# A helical minibinder against an anti-sigma factor antagonist

The starting design was a 73-residue minibinder that laid two helices and an acidic tail against an anti-sigma factor antagonist from unclassified Acidobacteriota, or possibly one domain of that protein. Nothing was assayed: all structures and effects on binding were model predictions.

Target: MKVEERAIGNVTILTVEGRMTVDALQDERVADKVRSLLKRGRKQIVLDLAGVSHIDSTGLCDVVMAYTTTIRRDGSLKLLGPTPRVRDLLRITKLHTVLDAYDSEADALASFGPRPSV

Starting design: QSREEKEKKLKKWLIETPSEIKKEEKKLKKELKKNKDKSEEKEEFIEILEELKDVLPGLAALVAGFFSDDDDD

Co-folded model of the target and the binder:
């Protein structure tokens, strides 16, 4: 599992590539990356799942812990581009009632702000 | 949404999800008997749901600890 970080204004995008499964999460966890961002004052976080092919119960728990950490620090965590398989899994686990998912980066970014002035 | 509203939704999810998972699992098993379309995906989802059901009590305890006054590291 590979996680890349980029910033667009006040928003940080964490792009995950590969499998979010018990074996892939032993060395790297999304929740740990999110905690690091929050300690740096980065409180608007997008988790880009477009490159995630598989997610298991360990991966779902990692996402829940990332969200929990974010809420504790008064931040916001949004999902971007889950594949149809991952989106179906979010639906059947009811995580879609807790986490907001967007199909485009523009929509995810727009979700954080008040309307643009000017 | 306020932090309190987000926390409430998350806690509600943790409490209610074991029973909702049971319903979804039964639904998937019924669909497998009826129709073989996407049977591998449905079987994988059933396995994930069963694993999630087993770990949810521990996850709920961890989440509750995060919302106490204790510092996280």
């Amino acid at each position: 599992m590979k996680v890349e970080e980029r910033a667009i204004g006040n928003v940080t995008i964490l792009t995950v590539e590969g499998r979010m499964t018990v074996d892939a999460l032993q060395d790297e966890r999304v929740a740990d990356k999110v905690r690091s961002l929050l300690k740096r004052g980065r409180k608007q976080i997008v988790l880009d799942l477009a490159g995630v092919s598989h997610i298991d119960s360990t991966g779902l728990c990692d996402v829940v812990m990332a969200y929990t950490t974010t809420i504790r620090r008064d931040g916001s965590l949004k999902l971007l581009g889950p594949t149809p398989r991952v989106r179906d899994l979010l639906r059947i686990t009811k995580l879609h009632t807790v986490l907001d998912a967007y199909d485009s980066e523009a929509d995810a970014l727009a979700s954080f702000g008040p309307r643009p002035s000017v | 949404q306020s932090r309190e509203e987000k926390e409430k939704k998350l806690k509600k999810w943790l409490i209610e999800t074991p029973s909702e998972i049971k319903k979804e699992e039964k639904k998937l098993k019924k669909e497998l008997k009826k129709n073989k379309d996407k049977s591998e995906e449905k079987e994988e989802f059933i396995e994930i749901l069963e694993e999630l059901k087993d770990v949810l009590p521990g996850l709920a305890a961890l989440v509750a600890g995060f919302f106490s006054d204790d510092d996280d590291d």

On the binder's first helix, Arg3 paired with target Asp74, Leu10 rested on target Tyr67 and Thr68, and Trp13 lay among target Val64, Lys94, Leu95 and Val98. The second helix ran from the target's Arg85, Leu89 and Ile92 past its Cys61 and Met65, ending near its Arg72. Each step edited the incumbent, the best design up to that point.

## Step 1

Glu41Tyr + Leu59Lys + Phe66Lys + Phe67Asp scored far below the starting design. Three hydrophobic side chains on the second helix became charged. Lys59 lost leucine's contact with target Val64, Lys66 found no stable partner, and Asp67 only grazed target Arg72. Tyr41 reached target Arg85, but placing charges along the largely nonpolar surface around target Met65 probably cost more than that gained.

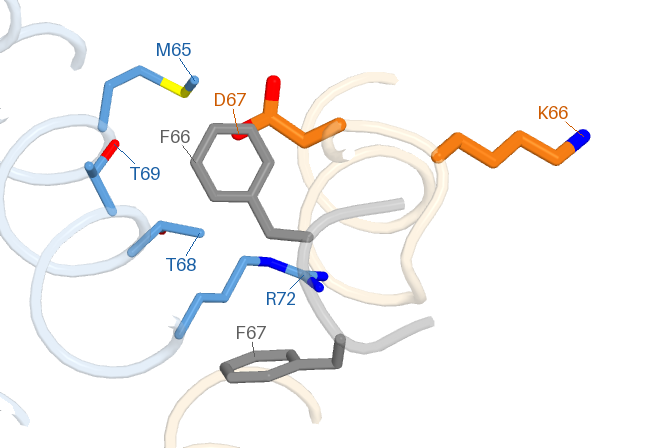
Phe66Lys and Phe67Asp near target Met65, Thr68 and Arg72, with the old binder overlaid on the new pose, old side chains gray, new ones orange and target residues blue. Only one of the repeated predictions is pictured each time, with dashes for its possible hydrogen bonds; a bond that most other predictions lack is treated as absent in the text.

## Step 2

Arg3Tyr + Lys6Arg + Glu41Gln + Glu44Arg was expected to hurt badly. Tyr3 gave up the salt bridge to target Asp74 and the hydrogen bond to the target's Arg72 backbone, while Arg6 held only target Gly75. Gln41 removed a repulsion with target Asp88, but Arg44 turned a salt bridge with target Arg85 into a meeting of like charges. Poorer charge matching on both helices was a plausible cause.

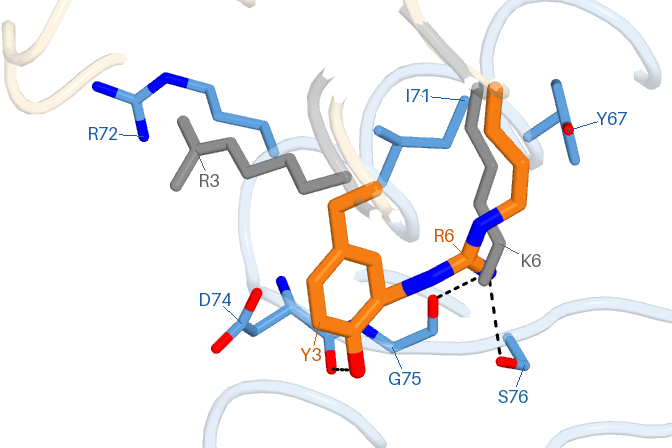
Lys6Arg and Arg3Tyr beside target Ile71, Arg72, Asp74, Gly75 and Ser76.

## Step 3

Glu7Val + Lys9Asn + Trp13Phe + Glu24Lys fell far below the incumbent, and the binder could not be placed reliably. Trp13 had covered a hydrophobic patch and hydrogen-bonded to the backbone of target Thr93; phenylalanine is smaller and lacks that donor. Lys24 also reversed a charge that had paired with target Lys94. Either seemed a likelier cause than the edits at binder positions 7 and 9, which had been marginal.

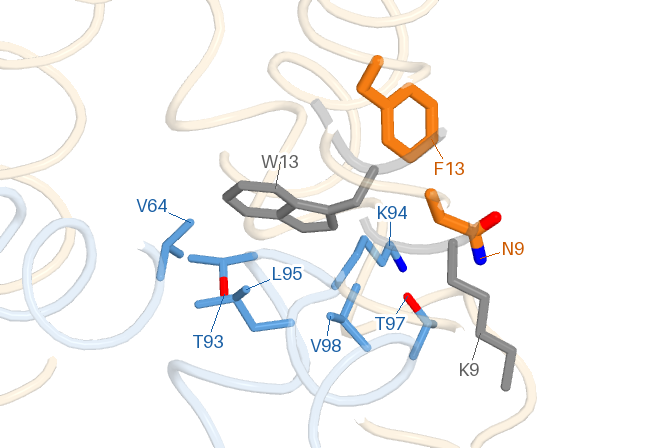
Trp13Phe and Lys9Asn, overlaid on the earlier pose, near target Val64, Thr93, Lys94, Leu95 and Val98.

## Step 4

With Glu7Pro + Lys9Phe + Glu41Val + Asp73Glu, the design scored far lower and had no dependable binding mode. The replaced residues had offered little, chiefly a backbone hydrogen bond from the tail to target Arg35, so lost contacts hardly explained the result. Proline, which lacks a backbone NH, may have disrupted the first helix.

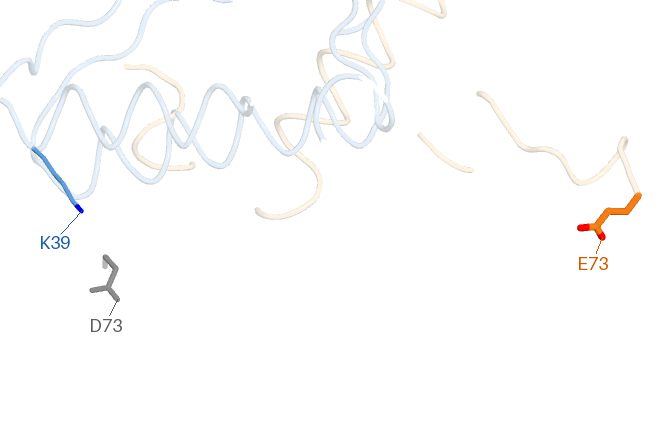
Asp73Glu, overlaid on the earlier pose, with target Lys39.

## Step 5

Leu10Ala + Ile48Val + Leu59Arg was also expected to hurt greatly, leaving the complex uncertain. Leu10 had met target Tyr67 and Thr68, Ile48 target Asp56 and Leu89, and Leu59 target Cys61, Val64 and Met65. Shortening two of these side chains and charging the third presumably eroded hydrophobic packing on both helices.

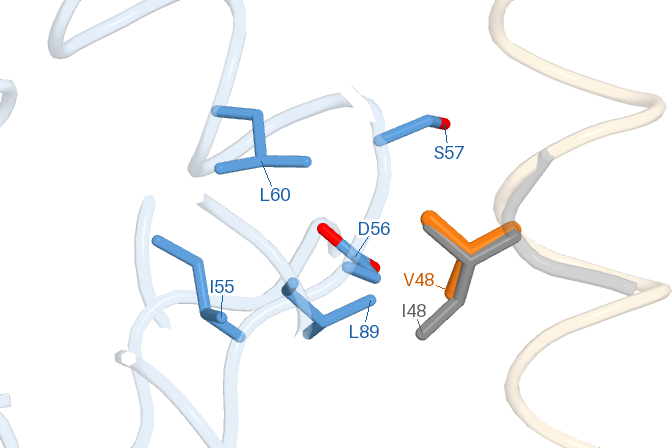
Ile48Val with target Ile55, Asp56, Ser57, Leu60 and Leu89.

## Step 6

The variant Arg3Leu + Glu7Asp + Leu10Phe + Asp73Asn scored well below the incumbent, a large drop. Phe10 added target Val64 to its contacts, but the binder's Phe66 and Phe67 both lost target Thr68, perhaps displaced by the bulkier ring. Leu3 traded arginine's polar bonds for packing against target Ile71. Asp7 remained marginal, and Asn73 let go of the target.

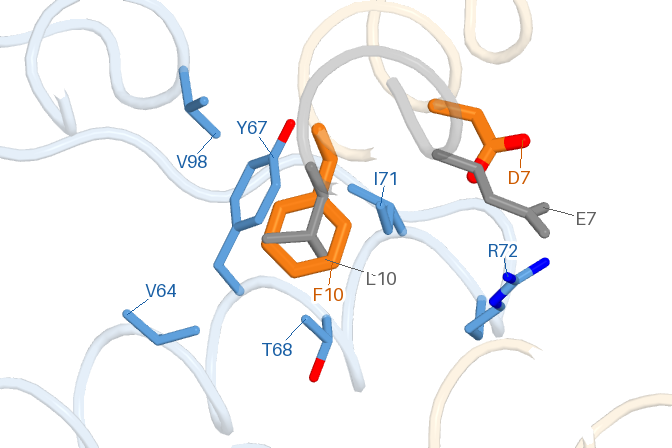
Leu10Phe and Glu7Asp near target Val64, Tyr67, Thr68 and Ile71.

## Step 7

A large loss was predicted for Leu10Trp + Glu44Ile + Glu51Ala. Trp10 left target Thr68 and reached toward target Leu95 and Val98, while binder Lys6 lost its contacts, suggesting that the indole was too big for leucine's place. Ile44 and Ala51 also gave up, respectively, a salt bridge to target Arg85 and a hydrogen bond to target Ser57.

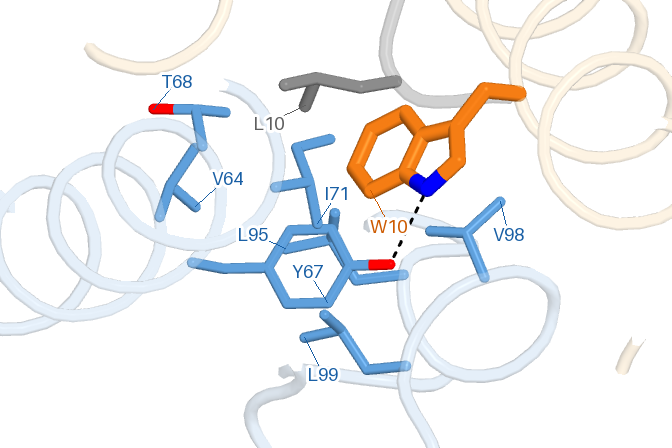
Leu10Trp among target Tyr67, Thr68, Leu95 and Val98.

## Step 8

Arg3Gln + Glu41Arg + Leu49Val + Phe67Leu scored below the incumbent. Arg41 formed a salt bridge with target Asp88 but brought its positive charge close to target Arg85. Neutral Gln3 touched target Asp74 without an ionic pair, the shorter Val49 withdrew from target Ile92, and Leu67 lost target Arg72. The new bridge apparently did not offset the other changes.

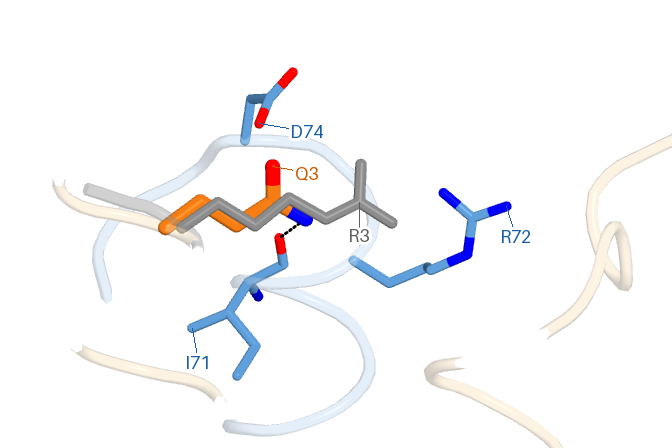
Arg3Gln beside target Ile71, Arg72 and Asp74.

## Step 9

Phe45Leu + Phe67Tyr + Asp73Gln was expected to hurt. Phe45 had spanned target Arg85, Asp88, Leu89 and Ile92, whereas leucine only brushed the last two, so the ring's breadth probably mattered. Tyr67 also moved from target Thr68, Ile71 and Arg72 to Met65, and Gln73 kept no lasting contact.

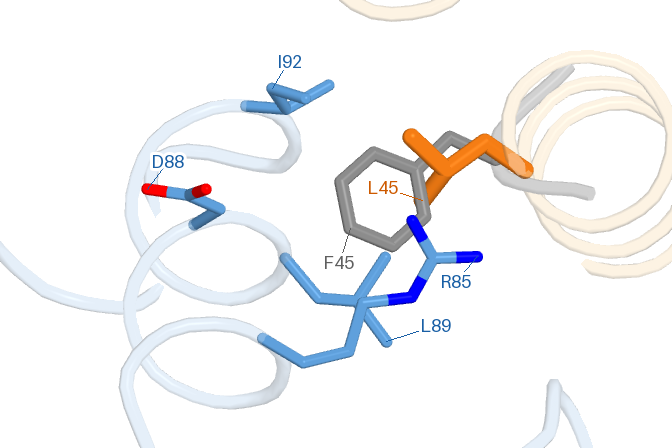
Phe45Leu against target Arg85, Asp88, Leu89 and Ile92.

## Step 10

Leu52Phe + Phe67Ile + Asp69Ser + Asp71Pro scored above the starting design and became the incumbent. Leu52 had reached only target Thr93; phenylalanine extended to target Ser57, Leu60 and Cys61 as well, apparently filling unused space. In the tail, Pro71 made backbone hydrogen bonds with target Arg72 and Arg73, while Ser69 stayed peripheral. Ile67 gave up most of the old ring's packing, which was evidently dispensable here. No edit could be credited alone, but all four were carried forward.

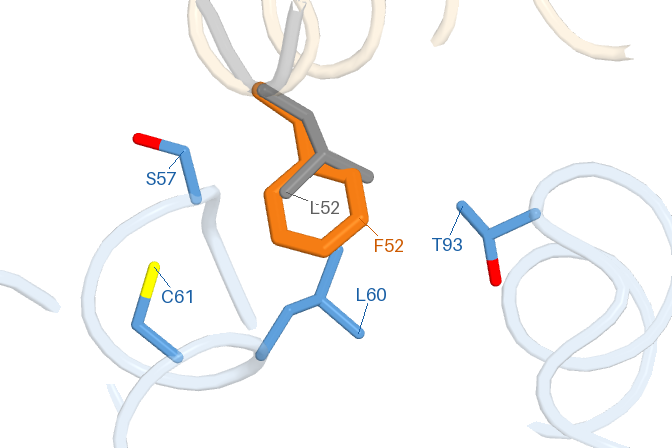
Leu52Phe with target Ser57, Leu60, Cys61 and Thr93.

## Step 11

Lys6Phe + Glu7Trp + Glu41Tyr + Phe52Ile scored far below the new incumbent. Phe6 and Trp7 packed around target Ile71, and Tyr41 hydrogen-bonded to target Asp88. However, Ile52 fell short of target Cys61, binder Leu59 lost that residue too, and binder Trp13 lost target Val64. Added bulk at the edge may have loosened the central fit.

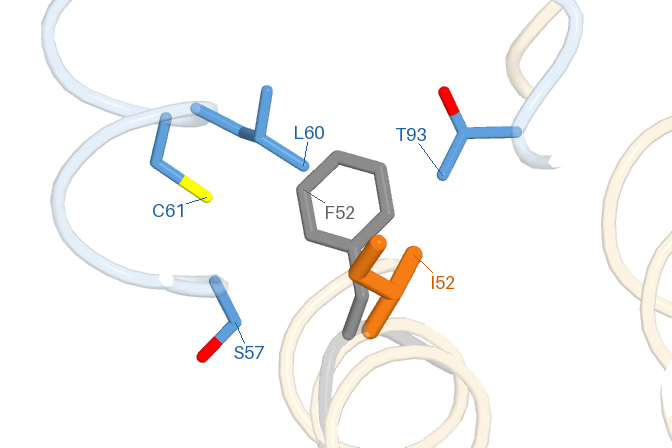
Phe52Ile with target Ser57, Leu60, Cys61 and Thr93.

## Step 12

Glu41Leu + Glu51Asn + Asp70Pro scored about level with the incumbent and was not kept. Leu41 exchanged the repulsion with target Asp88 for packing on target Arg85. Asn51 and Pro70 lost hydrogen bonds to target Ser57 and Arg72, respectively. Either these interactions were minor or their effects cancelled.

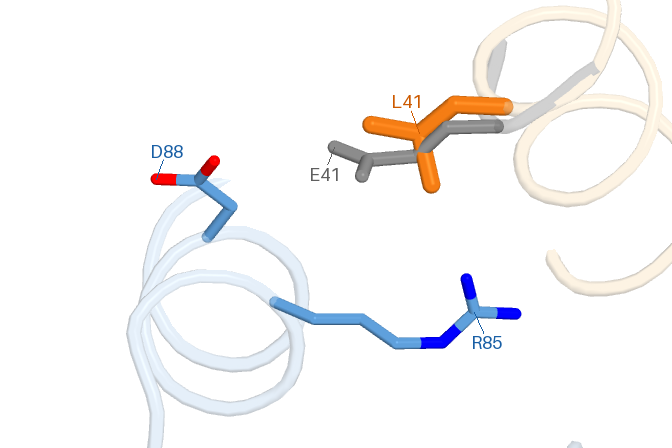
Glu41Leu between target Arg85 and Asp88.

## Step 13

Lys6Val + Glu51Asp + Leu59Phe + Pro71Ala was expected to hurt severely. Phe59 touched the same target residues as leucine, but binder Trp13 again lost target Val64, possibly through crowding. Val6 could not reproduce lysine's hydrogen bonds, Asp51 scarcely reached target Ser57, and Ala71 lost the backbone bonds to target Arg72 and Arg73.

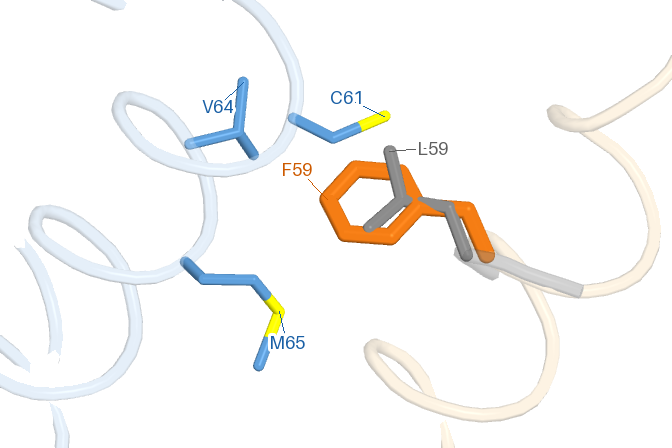
Leu59Phe against target Cys61, Val64 and Met65.

## Step 14

Lys9His + Thr17Gln + Phe66Val was expected to help, and the variant became the incumbent. His9 settled against target Thr97 and Val98, which lysine had only skimmed, and the longer Gln17 hydrogen-bonded to the backbone of target Thr93. Val66 released target Met65 but kept Thr68 and Arg72. Binder Glu7 gained a salt bridge to target Arg72, while binder Lys6 lost its hydrogen bonds to target Gly75 and Ser76. A better-seated first helix may have explained the gain, though the edits were never tested apart.

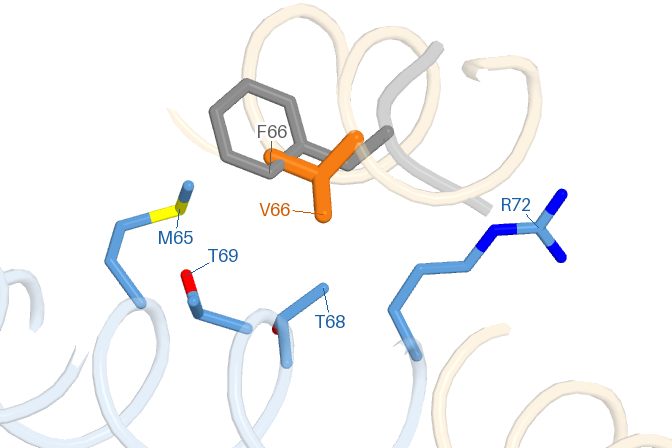
Phe66Val near target Met65, Thr68, Thr69 and Arg72.

## Step 15

Arg3Ala + Phe52His + Ser68Asp + Pro71Ala scored far lower, with no trustworthy placement on the target. Ala3 could not form the salt bridge to target Asp74, and His52 put a polar ring where phenylalanine had met target Leu60 and Cys61. Both were plausible causes, although the edits at binder positions 68 and 71 also altered residues beside target Arg72.

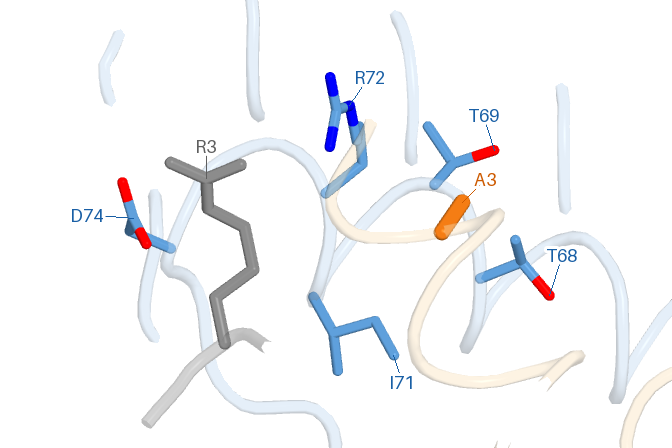
Arg3Ala, overlaid on the earlier pose, near target Ile71, Arg72 and Asp74.

## Step 16

Little change was expected from Glu44Leu + Glu51Ser + Val66Ile + Asp73Asn, and the incumbent stayed. Ile66 regained target Met65, Ser51 hydrogen-bonded to target Ser57, and Asn73 remained marginal. Leu44 gave up the salt bridge to target Arg85, suggesting that this pair was replaceable.

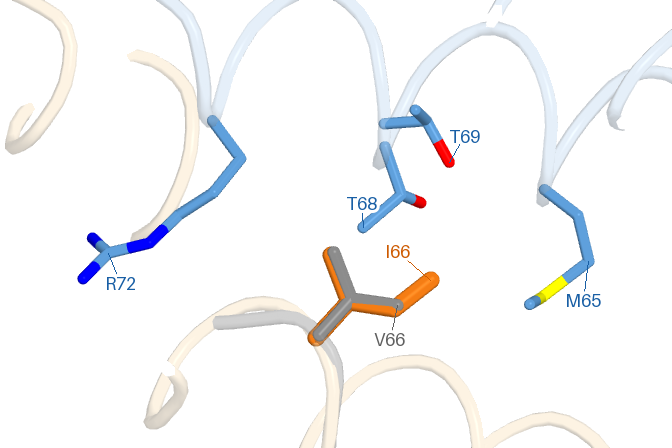
Val66Ile near target Met65, Thr68 and Arg72.

## Step 17

Lys6Ser + Glu24Ala + Glu44Ala + Leu59Phe scored far below the incumbent and yielded no reliable complex. The alanines removed the side chains that had paired with target Lys94 and Arg85, and Ser6 shortened the one resting on target Ile71. Phe59 may again have crowded the site by target Val64, though the causes could not be separated.

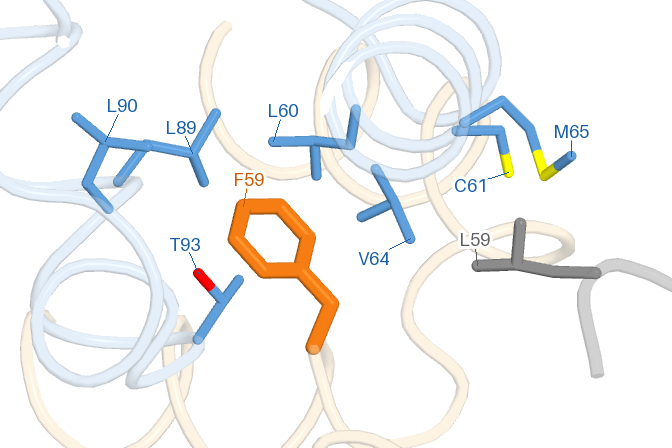
Leu59Phe, overlaid on the earlier pose, near target Leu60, Cys61, Val64 and Met65.

## The final design

The best design overall came from step 14. It carried Lys9His + Thr17Gln + Leu52Phe + Phe66Val + Phe67Ile + Asp69Ser + Asp71Pro, scored far above the start, and had a confidently predicted interface.

Final design: QSREEKEKHLKKWLIEQPSEIKKEEKKLKKELKKNKDKSEEKEEFIEILEEFKDVLPGLAALVAGVISSDPDD

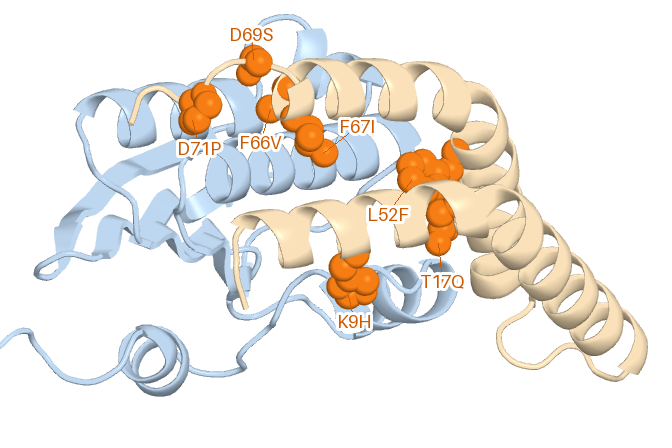
The whole final complex, with the target pale blue, the binder pale orange and side chains differing from the start as orange spheres.

## What this target wants

Because edits came in groups, each preference is an inference. The predictions favored a closely fitted hydrophobic center: binder Trp13 by target Val64, Leu95 and Val98, Phe45 over target Leu89 and Ile92, and Phe52 against target Leu60 and Cys61. Aliphatic residues suited binder positions 10, 48, 49 and 59. Every variant that shortened one of these, enlarged Leu10 or Leu59, or charged position 59 scored lower.

Around that center, the predictions favored binder Arg3 opposite target Asp74, Glu24 opposite target Lys94, and a long side chain at position 6 on target Ile71. His9, Gln17, branched aliphatic residues at 66 and 67, and Pro71 accompanied the gains. Binder positions 41, 44, 51 and 73 tolerated some neutral replacements.

The predictions argued against proline within the first helix, charges on the hydrophobic face, like charges opposite target Arg85 or Lys94, and added bulk that displaced existing packing.